The target is putative roundabout-like 2 from Decapoda.

Target sequence: MIRDIVTCKALPPFPLTPLSPSRWPGEGREPRITEHPTNWTVPRNDPVTLNCGTEGRPEPVITWYKDGVPVKPSPHRFILPTGSLFFLKVTQSKKENDAGIYWCVSTNRLGSARSQNASLQIAFLRDDFRTSPTGTRVVAGERAELECSPPRGHPEPLVLWMKDGNKLPLDHRVYVGEGGKLILTETLQTDEGSYTCVASNLVGTRFSEPAILAVQGKEKAF

Starting minibinder sequence: QRRRRSRRARREMLEILEALAARVPMSPALRRRLERLMREIEDASDHDIGRLKRRLRQFLRLLAEQ

All structures and binding effects described here are computed predictions, not experimental measurements.

The first candidate carries Ala19→Val + Gly50→Pro. In binder helix 1, Ala19 only grazes the target's Phe78, Leu80 and Pro81, while Gly50 in helix 3 makes no lasting contact. The pair is predicted to help binding, and this candidate becomes the reference, the design on which further changes are made and judged. Val19 packs against all three target residues, and the binder's Glu15 and Val24 gain contact with Pro81 and Phe78, respectively. Since Pro50 stays off the target, fuller hydrophobic packing is the likelier cause, although neither change is tested alone.

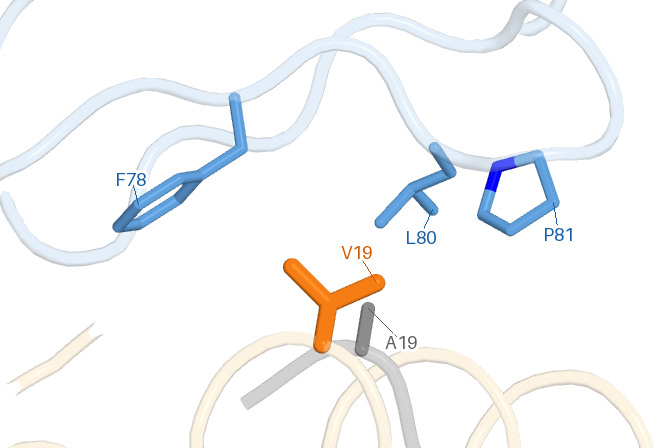
Ala19→Val beside target Phe78, Leu80 and Pro81, with the old side chain in gray, the new one in orange and target residues in blue. Here and below, any dashes link polar atoms that lie close in one sampled model; only those that persist from model to model count as bonds in the text.

Ser6→Asn alters a helix 1 residue that has no stable partner on the target. The modelled hold is neither tighter nor looser, and the reference stands. Asn6 also finds no partner, which probably explains the indifference.

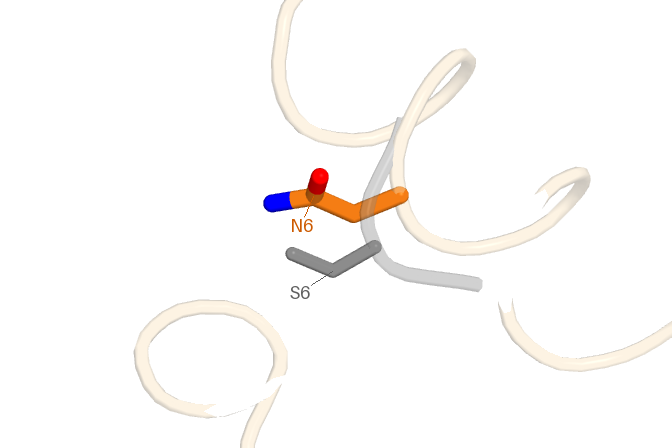
Ser6→Asn, with no target residue near enough to be drawn.

Glu15→Lys + Arg23→Glu reverses two charges in helix 1. Glu15 lies against target Leu80, Pro81 and Thr82, hydrogen bonding to the threonine's side chain and backbone, and Arg23 rests on Phe78. Given these changes, the candidate is expected to fall far short of the reference and is dropped. Glu23 still meets Phe78, but Lys15 merely brushes its neighbours. A lysine side chain cannot accept hydrogen bonds as glutamate does, so the lost link to Thr82 is a plausible cause, though Glu23 may contribute.

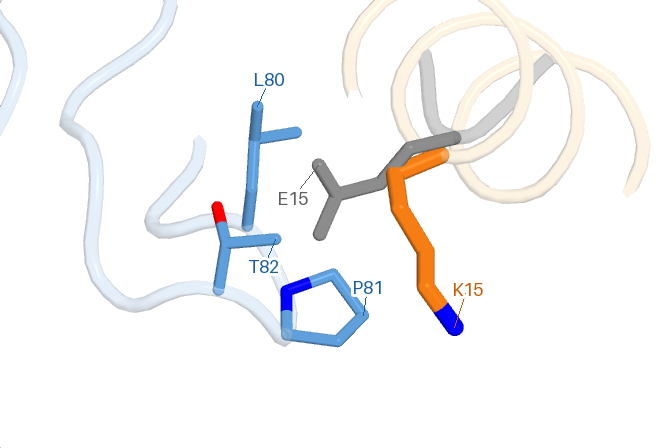
Glu15→Lys with target Leu80, Pro81 and Thr82.

Ile16→Phe enlarges a helix 1 side chain that packs against Phe86 on a target strand. The change is predicted to reduce affinity and is not kept. Phe16 touches Leu80 and Phe86, and binder Leu20 reaches Phe86, but the binder shifts. Its Arg8 loses a salt bridge to Glu35, and its Glu15 loses contact with Pro81 and a hydrogen bond to Thr82. The ring seems to fit only at the expense of interactions along the helix.

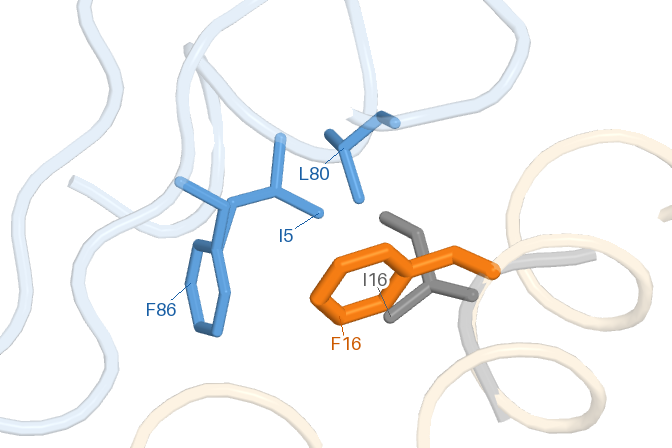
Ile16→Phe with target Ile5, Leu80 and Phe86, the old binder superimposed on the new pose.

Arg57→Lys + Arg61→Glu replaces two helix 3 arginines that form salt bridges with Asp46 in a target loop; Arg57 also leans on Pro47. This candidate is computed to bind less tightly than the reference and is set aside. Lys57 keeps its bridge but leaves Pro47, and Glu61 disengages. An acid facing Asp46 is probably unfavorable, although the two effects cannot be separated.

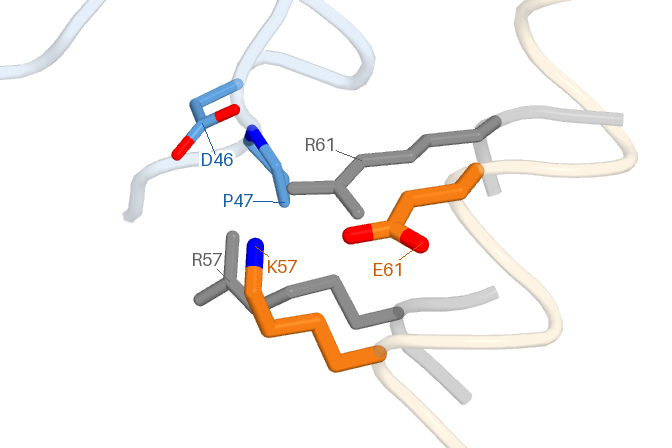
Arg57→Lys + Arg61→Glu with target Asp46 and Pro47.

Leu20→Trp + Ala64→Gln adds bulk in helix 1, where Leu20 contacts target Phe78, and in helix 3, where Ala64 contacts Leu88 and Lys89. The combination is predicted to hurt binding severely and is discarded. The binder can no longer be placed reliably, so its new contacts are unknown. Crowding at either position could be responsible.

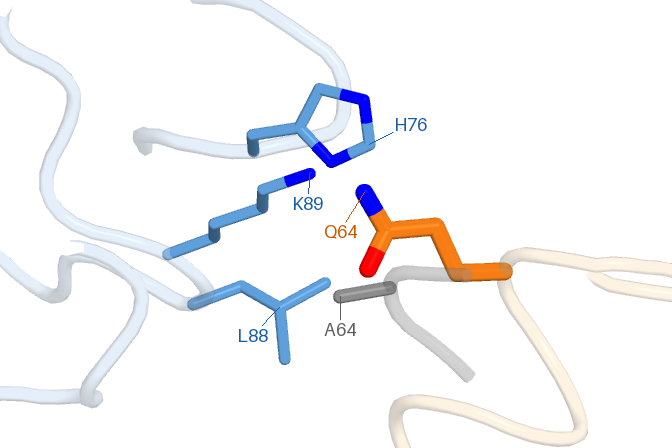
Ala64→Gln with target His76, Leu88 and Lys89.

Leu63→Pro replaces a helix 3 residue that sits against target Leu88. The modelled hold is far looser, and leucine stays. No dependable bound arrangement emerges. Proline lacks both leucine's reach and a backbone amide hydrogen, so it may remove the contact and distort the helix as well.

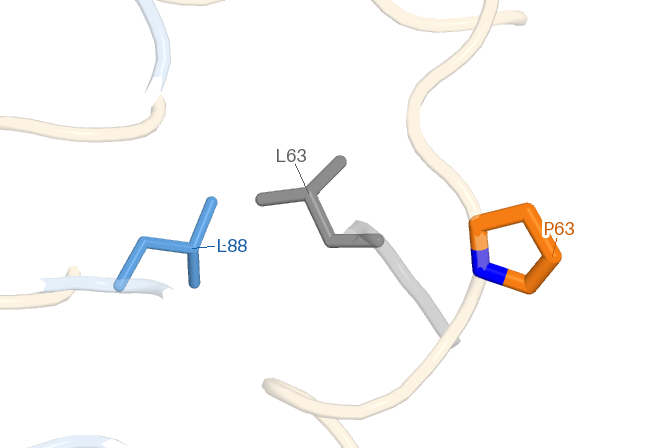
Leu63→Pro with target Leu88, the variant superimposed on the earlier design's pose.

Val19→Ile adds a carbon to the helix 1 residue covering target Phe78, Leu80 and Pro81. The candidate is expected to roughly equal the reference, which is retained. Ile19 keeps only Phe78, and binder Val24 loses that ring. Meanwhile, binder Arg8 hydrogen bonds to Ser84, Arg11 meets Thr82 and Glu12 meets Leu80. Gains and losses appear to cancel.

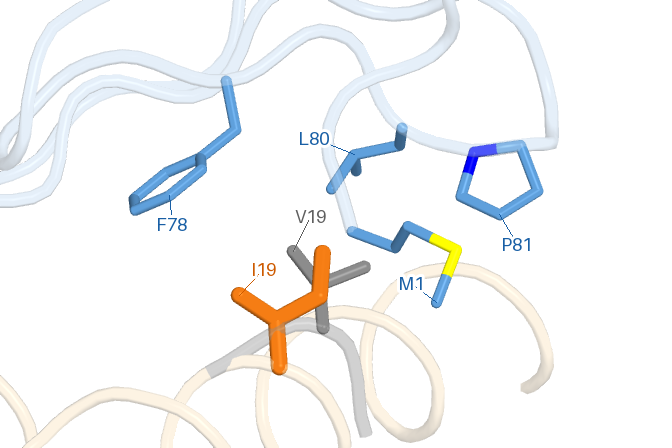
Val19→Ile with target Met1, Phe78, Leu80 and Pro81.

Leu20→Asp puts an acid where helix 1 packs against target Phe78. The change is predicted to reduce affinity sharply and is rejected. The complex is too uncertain for contacts to be assigned, but burying a carboxylate against a hydrophobic surface would likely cost its hydration with little in return.

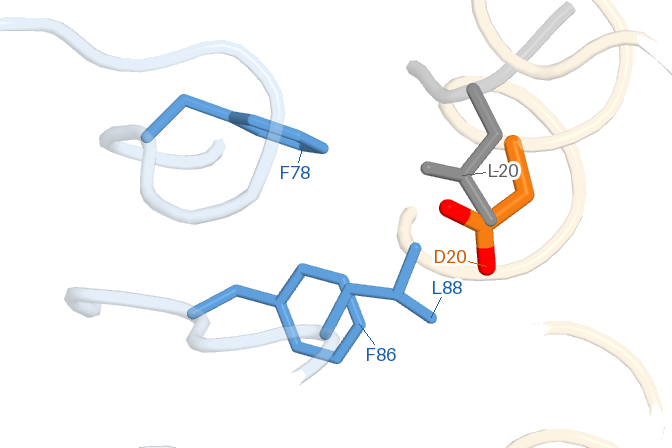
Leu20→Asp with target Phe78, Phe86 and Leu88.

Arg61→Lys exchanges one positive residue for another at a helix 3 salt bridge to target Asp46. By prediction, this candidate should bind more tightly, and it becomes the reference. Lys61 preserves the bridge and also lies against Pro47. Its slimmer tip may suit this loop better while supplying the same charge.

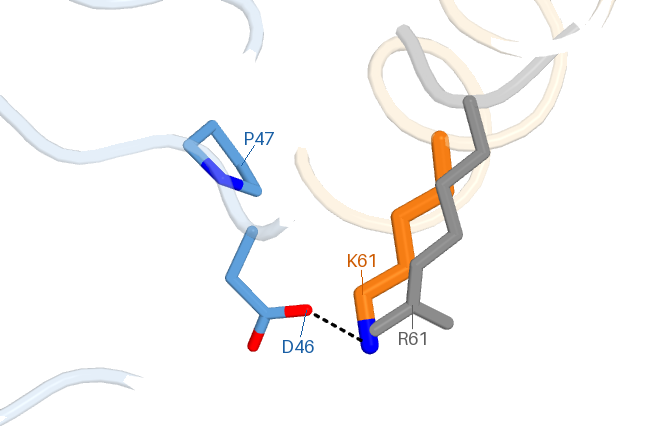
Arg61→Lys with target Asp46 and Pro47.

Leu63→Arg brings charge to the helix 3 contact with target Leu88. It is computed to hurt binding greatly and is not adopted. Arg63 makes no persistent contact. Because arginine is usually comfortable in a helix, the result suggests that the hydrophobic contact matters in itself.

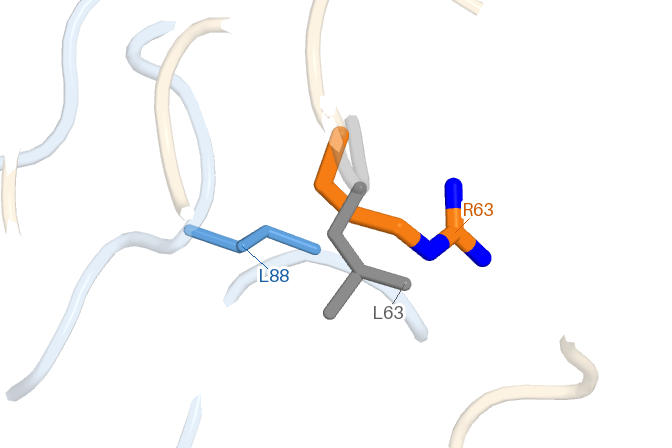
Leu63→Arg with target Leu88.

Ile16→His places a polar ring where helix 1 now meets both Leu80 and Phe86 of the target. The predicted hold is much looser, so isoleucine remains. His16 keeps both partners, and binder Val19 and Leu20 gain Pro81 and Phe86, respectively. However, binder Arg8 loses its bridge to Glu35, and Glu15 loses Pro81 and its hydrogen bond to the Thr82 backbone. As with phenylalanine, a ring seems to unsettle nearby contacts, and polarity may add to the cost.

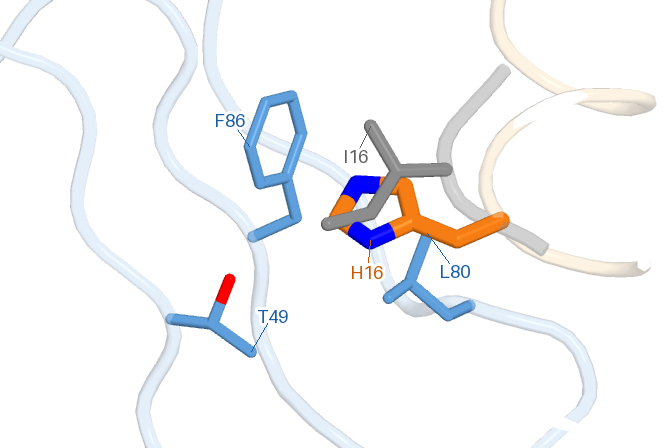
Ile16→His with target Thr49, Leu80 and Phe86.

Ile16→Val shortens the same side chain over target Leu80 and Phe86. The candidate is expected to fall short of the reference and is not carried forward. Val16 retains both partners, and binder Glu12 even escapes the like charge of target Glu35, so the contacts do not explain the decline. Valine may simply fill the space less completely.

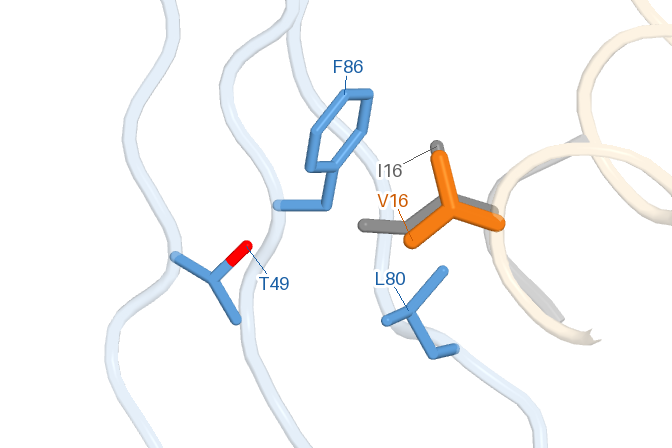
Ile16→Val with target Thr49, Leu80 and Phe86.

Leu63→Tyr introduces an aromatic ring where helix 3 touches target Leu88. The modelled affinity falls steeply, leaving the reference unchanged. Tyr63 still reaches Leu88, but the binder moves. Its Arg8 gains hydrogen bonds to Ser84 and to the backbones of Cys52 and Thr82, and its Glu12 leaves Glu35, while Val19 loses Leu80 and Val24 loses Phe78. The polar gains apparently cannot offset the disturbed hydrophobic fit.

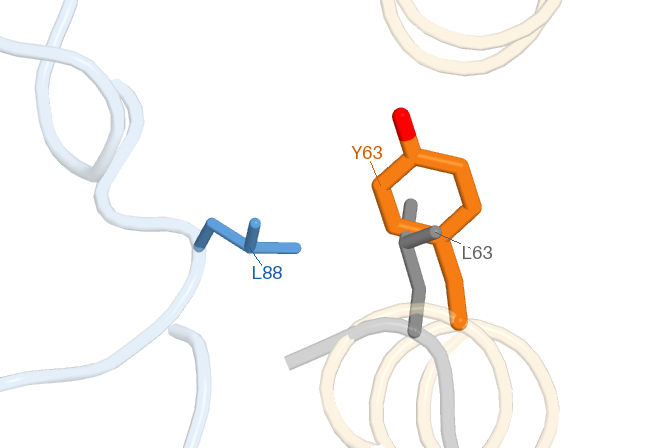
Leu63→Tyr with target Leu88.

Glu12→Gln neutralizes a helix 1 acid lying close to the target's negatively charged Glu35. The candidate is predicted to bind more tightly than the reference and takes its place. Gln12 hydrogen bonds to target Asn51, so a side chain of nearly the same size probably trades repulsion for a favorable polar contact.

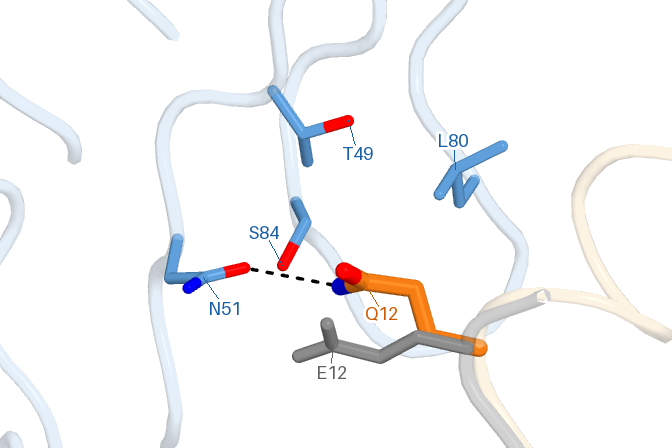
Glu12→Gln with target Thr49, Asn51, Leu80 and Ser84.

Asp43→Glu + Arg57→Phe alters a helix 2 residue with no regular target contact and the helix 3 arginine that bridges to Asp46 and rests on Pro47. The pair is predicted neither to help nor to hurt binding appreciably and is not kept. Glu43 stays off the target, and Phe57 covers Pro47 without a salt bridge. Packing of the ring against proline may compensate, particularly with Lys61 still available to Asp46.

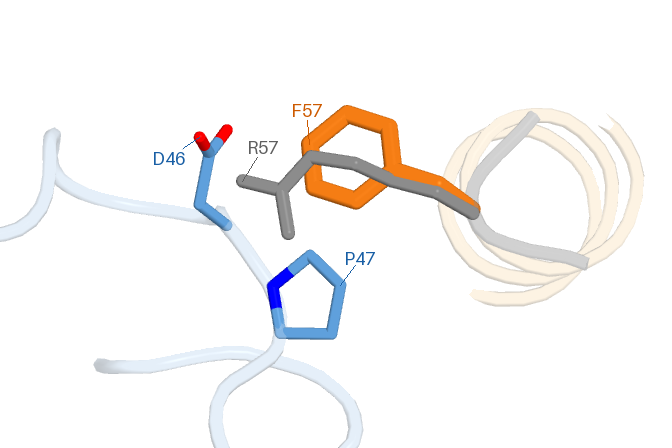
Arg57→Phe with target Asp46 and Pro47.

The best design overall carries Glu12→Gln + Ala19→Val + Gly50→Pro + Arg61→Lys. It is predicted to bind far better than the starting design, with a confidently modelled interface.

Final sequence: QRRRRSRRARRQMLEILEVLAARVPMSPALRRRLERLMREIEDASDHDIPRLKRRLRQFLKLLAEQ

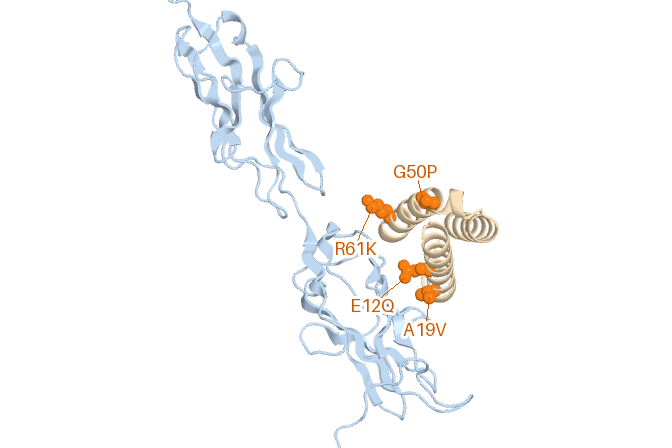
The final complex, with the target in pale blue, the binder in pale orange and side chains that differ from the start as orange spheres.

The predictions favor a binder whose helices 1 and 3 cover the target's Phe78, Leu80, Phe86 and Leu88 with closely fitted aliphatic side chains. Binder position 16 prefers isoleucine to valine or either ring tried, position 19 accepts valine or isoleucine, and positions 20 and 63 do best with leucine. The binder's Arg23, Val24, Leu60 and Ala64 complete this surface, although none is varied alone.

Around this core, the predictions favor complementary polar groups: binder Arg8 opposite Glu35, neutral Gln12 at Asn51, Glu15 accepting hydrogen bonds from Thr82, and Lys61 at Asp46. Position 57 appears to tolerate either arginine or phenylalanine against target Pro47. They argue against charge, proline or much added bulk within the hydrophobic face, and against acids near the target's Glu35 and, probably, Asp46.